The target was an EndoU domain-containing protein from Paenibacillus, possibly a single domain of it.

Target sequence: FVQEHYINEMNGFGDVKGGKIEGTGNVRSSVISSEMEKKILDGQRKLPTKNELIGGHSPQINNVNPNYAVQEITVNADGTRKVKFTTQFPDGNLSNIKTSTLFPDSWSDSQIINGIKDTGNTASIGVRASDGATLHRGTVNGVQVEVIKIGDNVVSGYPTGGGATQLLSGFTAP

Starting nanobody, numbered sequentially rather than by an antibody scheme: EVQLVESGGGVVQPGGSLRLSCVASRITKISEFMAWYRQTPGNQRDWLATIFLNGKEFYADSVKGRFTVSRDNAKNTVYLQMNSLRPEDTALYYCRDEDTGYWGQGTLVTVSS

Predicted starting complex, target first:
């Protein structure tokens, strides 16, 4: 049976039975909606009445981009960069300054998204009891990546900067 | 510890101009992000403009084209040039170090005929 449109971009979930896989069924998958891709890559305004940003991990967050101002804090050994940045929202307001770790400059947006999916397709290292979220951590092309999922849906994905060994707050080993 | 001191406020007629200054004292490192805000009684502080260390400028729509932010890093000073002033620009004007969150004490601008 083919999965149709059980996956919603921001708020739905699908019971994935291998969309392109017929007659077998059990394929681990990680789904990233287009809205979640924008959050991970460009950042997203958390609430329309506030200037707080969430996400924003693309190397396209740089000073050549006219919508961003970026202070580089650290270049990590794996080529990721810890930065402070701000961006102007469409309503003209400037975001609060956000500290973020960016994927290496050499990574394309598609490499970032695929790396997050690959990491999300691994076994979880933690579960958050409050909402059932799972935590996944792996290394993709030398970059340590963390991914949070609810079911198959990716709700967060980012580079750690390397060397992360502890679970995020709220997660416990399965 | 950073202290910010605004100056240059005063009374001006509509259509007039003022230049505000914000001097950072006791600073060992110049902040990357410096901003101007204003506040009328009983209201939140409204963001007006931010200037980044490399000279990038961002403006609120309400002041774009009339106000210009600038900085002199050698003097640890940020400026706000205000042109074509209107009565609704009457407010207490603050500078802010967006990296540390410190505010100045404010300088009063009154635009009235």
């Amino acid at each position: 049976f083919v999965q149709e449109h059980y996956i919603n971009e921001m708020n739905g979930f699908g019971d994935v039975k291998g969309g392109k896989i017929e007659g077998t069924g059990n394929v681990r998958s990680s789904v990233i909606s287009s809205e979640m891709e924008k959050k991970i890559l460009d950042g997203q305004r958390k609430l329309p009445t506030k200037n707080e940003l969430i996400g924003g991990h693309s190397p396209q967050i740089n000073n050549v981009n006219p919508n961003y101002a970026v202070q580089e804090i650290t270049v990590n050994a794996d080529g990721t960069r810890k930065v402070k940045f701000t961006t102007q929202f469409p309503d003209g307001n400037l975001s609060n300054i956000k500290t973020s770790t960016l994927f290496p400059d050499s990574w394309s947006d598609s490499q970032i998204i695929n790396g997050i999916k690959d990491t999300g397709n691994t076994a979880s290292i933690g579960v958050r009891a409050s909402d059932g979220a799972t935590l996944h951590r792996g290394t993709v092309n030398g970059v340590q990546v963390e991914v949070i999922k609810i079911g198959d849906n990716v709700v967060s994905g980012y580079p750690t900067g390397g060397g992360a060994t502890q679970l995020l707050s709220g997660f416990t080993a399965p | 510890e950073v202290q910010l001191v605004e100056s240059g406020g005063g009374v001006v007629q509509p259509g007039g101009s003022l230049r505000l200054s914000c001097v950072a004292s006791r600073i060992t490192k110049i902040s990357e992000f410096m901003a101007w805000y204003r506040q009328t009684p009983g209201n939140q502080r409204d963001w007006l403009a931010t200037i980044f260390l490399n000279g990038k400028e961002f403006y609120a729509d309400s002041v774009k084209g009339r106000f210009t932010v600038s900085r002199d890093n050698a003097k640890n000073t940020v400026y706000l040039q205000m042109n074509s002033l209107r009565p609704e620009d009457t407010a207490l004007y603050y500078c802010r170090d967006e990296d540390t969150g410190y505010w100045g004490q404010g300088t009063l601008v009154t635009v009235s005929s």

All structures were predicted, and every binding outcome was inferred from them rather than measured.

According to the prediction, the Phe52Leu candidate bound the target worse than its parent, the starting nanobody. In the binder's CDR2, Phe52 had rested against target strand residues Ala69, Val70 and Gln71, whereas the smaller leucine reached only Ala69. Contacts also disappeared elsewhere, including the salt bridge from binder Asp99 to target Lys84, which suggested that the ring helped seat the wider interface.

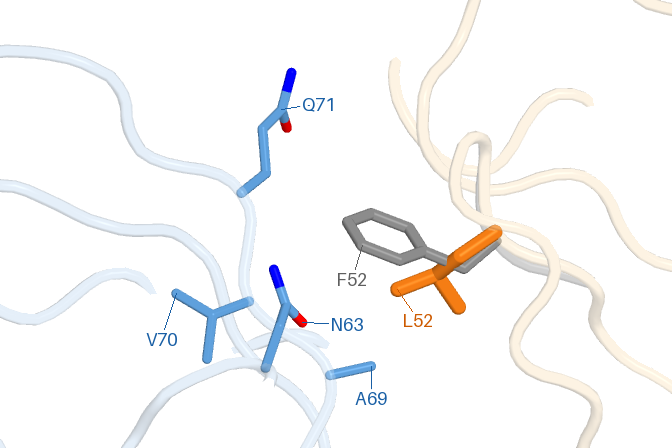
Phe52Leu, with the old side chain in gray, the new one in orange, and target Asn63, Ala69, Val70 and Gln71 in blue. Here and below, any dashes link polar atoms that lie close in one sampled model; some don't hold up in repeat predictions, and the text doesn't count them.

With Glu32Leu + Glu98Trp, the binder was predicted to hold the target far less tightly. In the parent, Glu32 of CDR1 lay against target Gln71, and Glu98 of CDR3 against target Ile97. Replacing both acids with hydrophobic residues left no reliable model of the complex, and the two effects could not be separated.

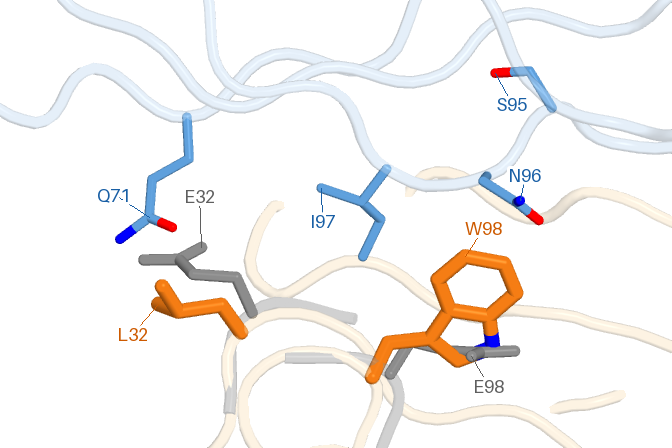
Glu32Leu + Glu98Trp, with target Gln71, Ser95, Asn96 and Ile97.

For Asn54His, the computed binding call was about unchanged relative to the parent. Asn54 in CDR2 had only grazed target Asn63, and histidine made no lasting contact, consistent with a peripheral position. The starting nanobody remained the parent.

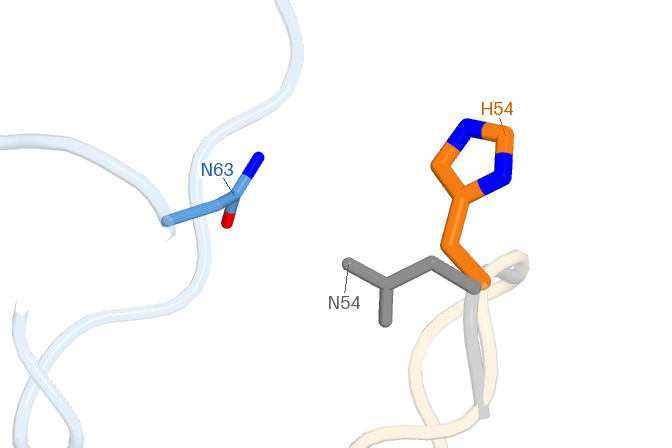
Asn54His, with target Asn63.

The Phe33Leu + Phe52Tyr candidate was predicted to bind far worse than the parent. Phe33 in CDR1 had covered target Ala69, Thr86 and Ile97, whose methyl groups suit a nonpolar ring, and it shared Ala69 with binder Phe52. With one ring removed and a hydroxyl added to the other, the binder could not be placed with confidence. Either mutation could have been responsible.

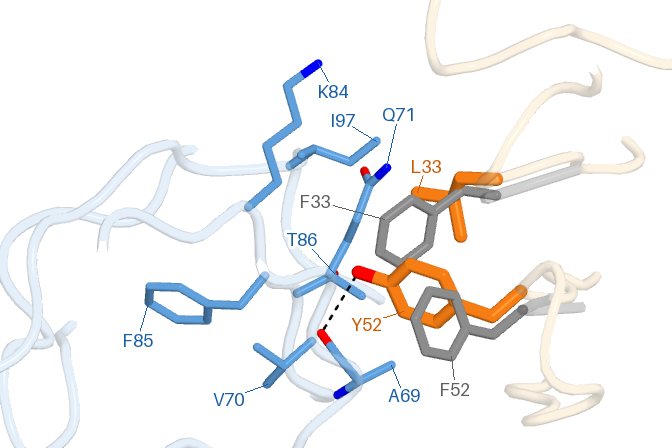
Phe33Leu + Phe52Tyr, with target Ala69, Val70, Gln71, Lys84, Phe85, Thr86 and Ile97.

With Glu32Tyr + Lys56Val, modelled binding was much less tight, and no dependable bound structure emerged. Parent Glu32 had touched target Gln71, while Lys56 in CDR2 had hydrogen-bonded to the backbone of target Asn63, Asn65 and Tyr68. Valine's short side chain cannot donate such bonds, a plausible cause that this pair did not isolate.

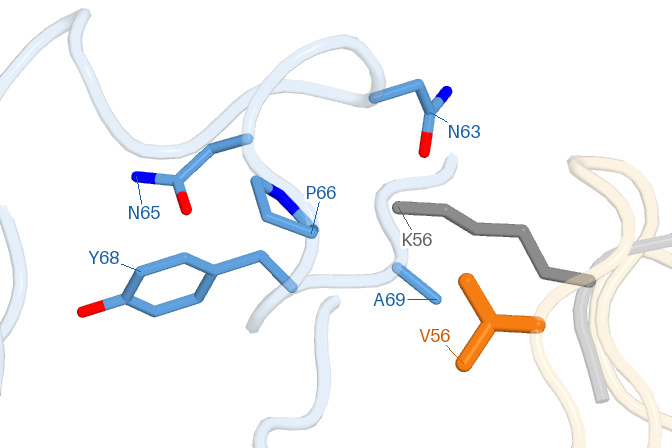
Lys56Val, with target Asn63, Asn65, Pro66, Tyr68 and Ala69.

For Tyr59Gly + Asp99Ser, predicted binding weakened relative to the parent. The backbone of Tyr59 in CDR2 had hydrogen-bonded to target Gln88, which glycine merely brushed, perhaps because it loosened the chain. In CDR3, Ser99 gave up the salt bridge to target Lys84 and only skimmed target Ile97. Both polar links went together, so their separate costs were unknown.

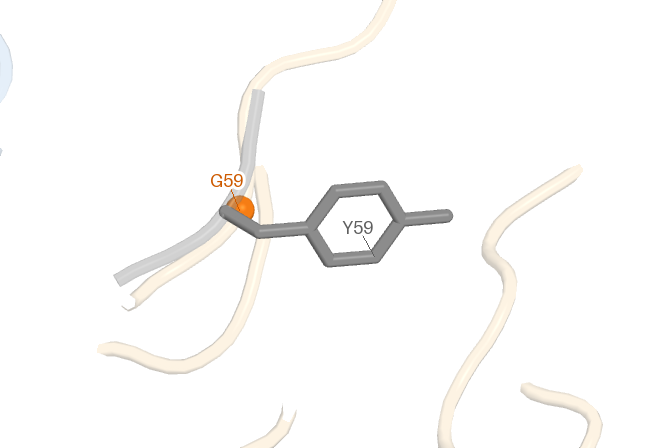
Tyr59Gly, with no target residue close enough to be drawn.

According to the prediction, Glu98Asp + Thr100Arg bound better than the parent. The shorter Asp98 kept only a faint contact with target Ile97, and neither threonine nor arginine at binder position 100 engaged the target steadily. Binder Phe33, however, gained contact with target Lys84. The mutated residues' own contacts did not explain the improvement, which may have been indirect. Both CDR3 mutations were carried forward in the new parent.

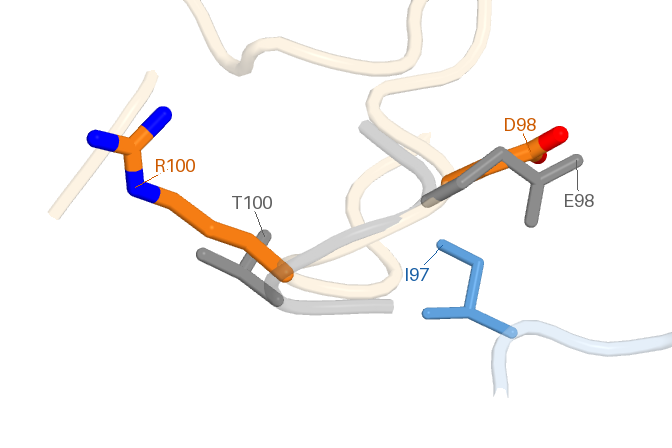
Glu98Asp + Thr100Arg, with target Ile97.

With Phe33Val, the binder was expected to bind far less tightly. In this parent, Phe33 spanned target Ala69, Gln71, Lys84, Thr86 and Ile97, but the valine candidate had no trustworthy placement. Valine is also hydrophobic, so the patch seemed to need the reach or flat face of the ring as well.

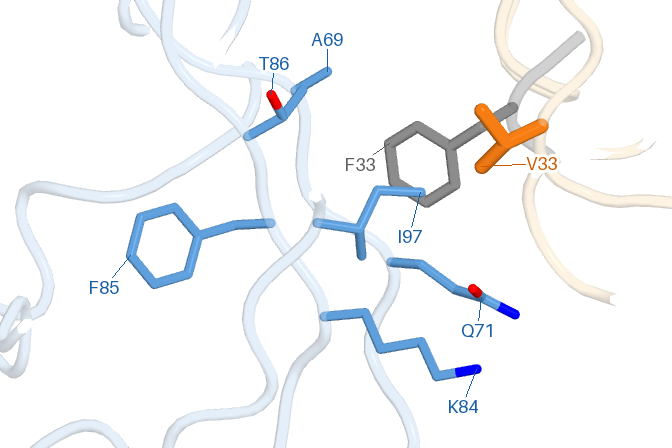
Phe33Val, with target Ala69, Gln71, Lys84, Phe85, Thr86 and Ile97.

For Thr28Ile + Glu32Tyr, the computed binding call improved, and the candidate became the parent. Position 28 in CDR1 had no stable target contact before or after. Glu32 had both touched and hydrogen-bonded to target Gln71, and tyrosine kept only the packing, so that bond appeared dispensable. Neither mutation could be credited alone, but tolerance of Tyr32 here pointed to Lys56Val as the likelier problem in the earlier pair.

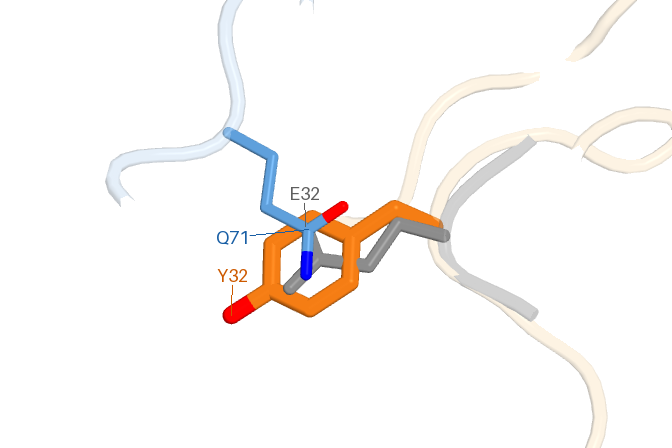
Glu32Tyr, with target Gln71.

The Phe52Tyr candidate was predicted to bind far worse than the parent. Tyrosine retained the ring's contacts with target Ala69, Val70 and Gln71 and added hydrogen bonds to the backbone of Val70 and Gln71. Meanwhile, binder Phe33 lost contact with target Gln71 and Lys84, and binder Asp99 lost its packing against Lys84. Accommodating the hydroxyl may have disturbed the neighbouring fit by more than the new bonds repaid.

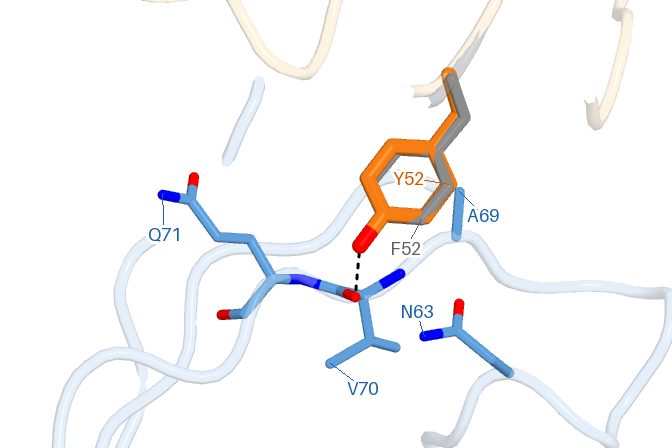
Phe52Tyr, with target Asn63, Ala69, Val70 and Gln71.

With Phe33Ser + Tyr59Val, the modelled binder held the target much less tightly and shifted position. Of the broad patch under Phe33, serine only grazed target Ile97, while Val59 lost the backbone hydrogen bond to target Gln88. Binder Lys56 came to rest on target Ala69, and binder Asp99 no longer packed against target Lys84. Loss of the ring probably contributed, given the Phe33Val result.

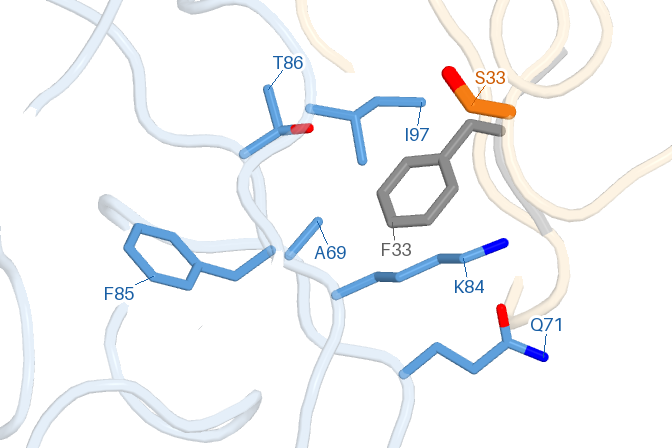
Phe33Ser, with target Ala69, Gln71, Lys84, Phe85, Thr86 and Ile97.

For Tyr32Ser + Phe33Gln, predicted binding weakened sharply relative to the parent. Tyr32 had leaned on target Gln71, at the patch covered by Phe33. With both rings replaced by polar side chains, the bound arrangement became uncertain. Glutamine was probably a poor match for the patch's nonpolar groups, although serine's share could not be determined.

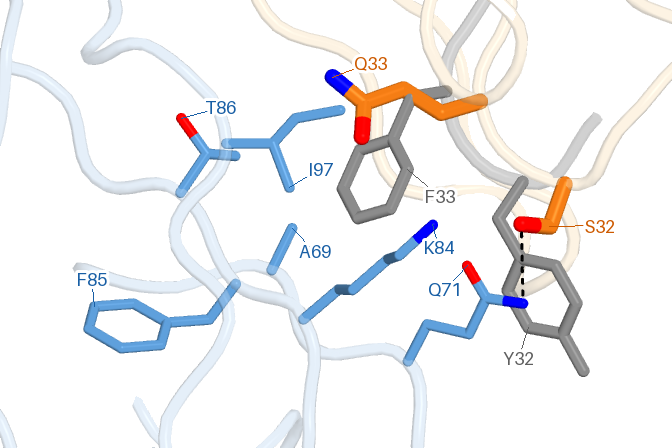
Tyr32Ser + Phe33Gln, with target Ala69, Gln71, Lys84, Phe85, Thr86 and Ile97.

According to the prediction, Lys56Met + Asp99Gln bound far worse than the parent, with no well-defined complex. Methionine approaches lysine in length but lacks the ammonium group that had bonded to the backbone of target Asn63, Asn65 and Tyr68. Glutamine lacks the charge that had paired Asp99 with target Lys84. Either loss, or both, could have mattered.

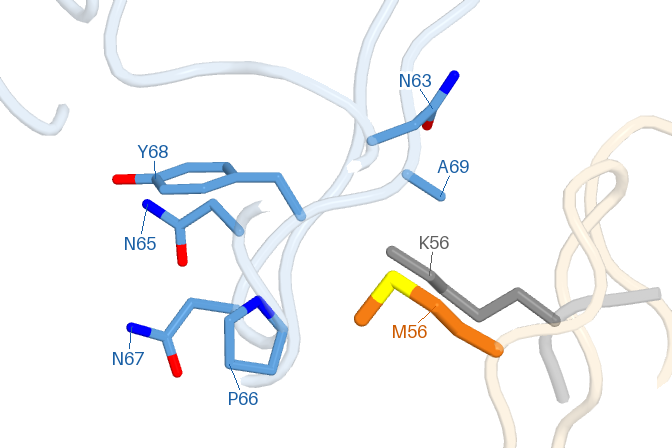
Lys56Met, with target Asn63, Asn65, Pro66, Asn67, Tyr68 and Ala69.

With Phe33Leu alone, computed binding was far less tight. The parent's ring had lain across target Ala69, Gln71, Lys84, Thr86 and Ile97, whereas the leucine candidate could not be reliably positioned. An aliphatic side chain larger than valine was still no substitute, strengthening the inference that this surface favored a broad aromatic face.

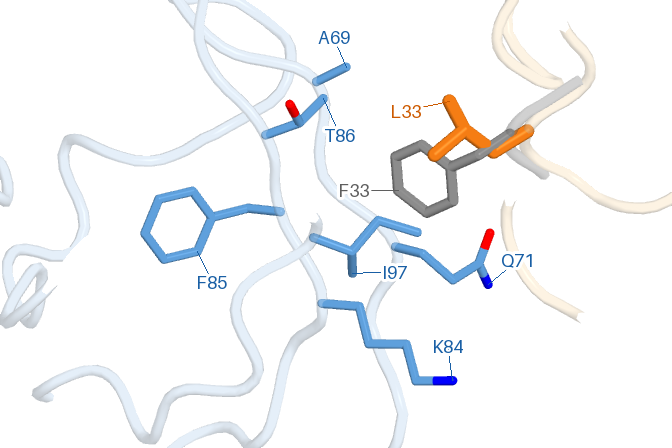
Phe33Leu, with target Ala69, Gln71, Lys84, Phe85, Thr86 and Ile97.

For Phe58Leu + Asp98Phe, the predicted binding call was greatly weakened, and the binder's placement was unresolved. Phe58 in CDR2 had nestled against target Ala69, Gln88 and Leu94, while Asp98 had scarcely reached target Ile97. Leucine may have underfilled the first site, or phenylalanine crowded the second. As with Glu98Trp, the aromatic residue at position 98 was not tested alone.

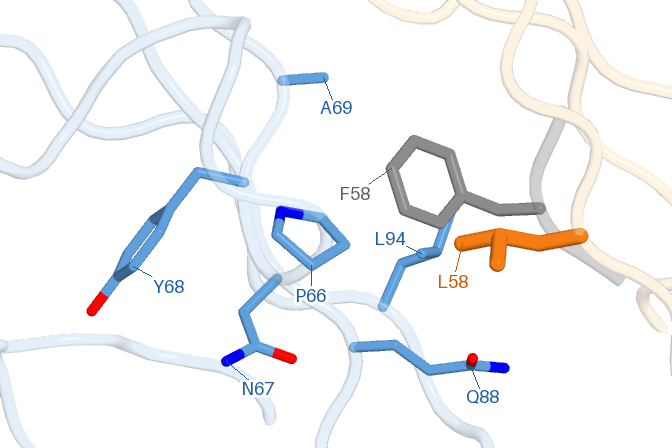
Phe58Leu, with target Pro66, Asn67, Tyr68, Ala69, Gln88 and Leu94.

The Lys56Phe candidate was predicted to bind far worse than the parent and yielded no convincing complex. This mutation isolated the lysine that had hydrogen-bonded to the backbone of target Asn63, Asn65 and Tyr68. Backbone carbonyls suit a positively charged donor. Phenylalanine offers none, and neither did valine or methionine, which suggested a common reason for those results.

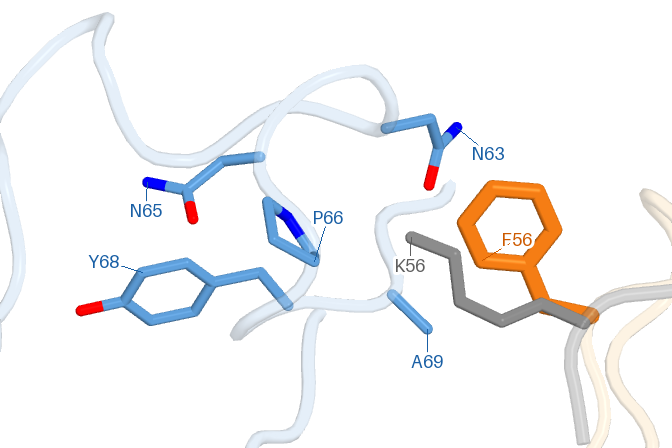
Lys56Phe, with target Asn63, Asn65, Pro66, Tyr68 and Ala69.

With Tyr32Pro, the binder was predicted to bind more tightly than the parent, and the mutation was kept. Proline sat against target Gln71 as tyrosine had, so the contacts did not explain the gain. Its restricted backbone may have steadied CDR1 next to Phe33.

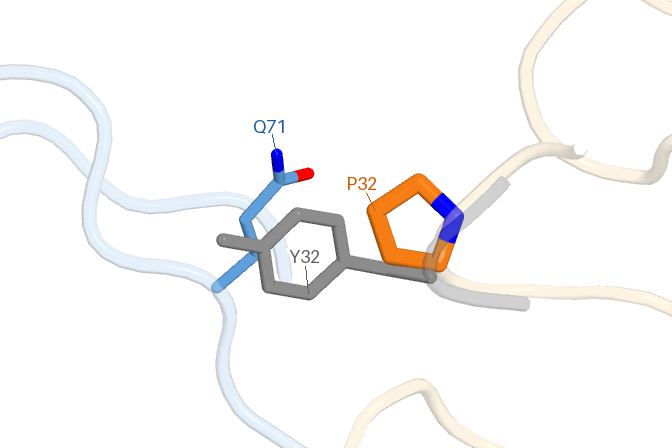
Tyr32Pro, with target Gln71.

The best design overall carried Thr28Ile + Glu32Pro + Glu98Asp + Thr100Arg. It was predicted to bind far better than the starting nanobody, and its interface was modelled with confidence.

Final sequence: EVQLVESGGGVVQPGGSLRLSCVASRIIKISPFMAWYRQTPGNQRDWLATIFLNGKEFYADSVKGRFTVSRDNAKNTVYLQMNSLRPEDTALYYCRDDDRGYWGQGTLVTVSS

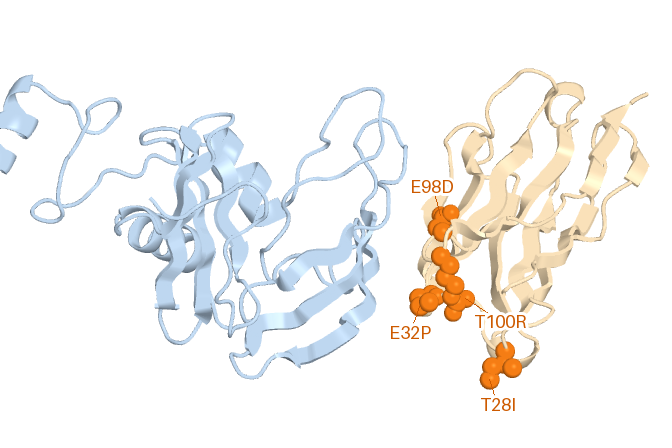
The whole final complex, with the target in pale blue, the binder in pale orange and side chains that differ from the start as orange spheres.

The predictions favored a binder that kept Phe33, Phe52 and Phe58 clustered around target Ala69. Position 33 appeared to need its ring to span the patch formed with target Gln71, Lys84, Thr86 and Ile97, and position 52 preferred phenylalanine to both leucine and tyrosine. Position 56 favored lysine, a long, charged donor to the backbone of target Asn63, Asn65 and Tyr68. Support for Phe58, for the Tyr59 backbone bond to target Gln88 and for the Asp99 salt bridge to target Lys84 was less certain, because those residues were mutated only in pairs. Binder Trp47 and Thr50 contacted target Leu94 but were never varied.

The predicted gains came from the margins of this core: proline at position 32, and paired mutations involving positions 28, 32, 98 and 100. The models argued against shrinking the central rings, making them polar or replacing Lys56 with a hydrophobic residue, and against adding hydrogen bonds at the expense of neighbouring packing.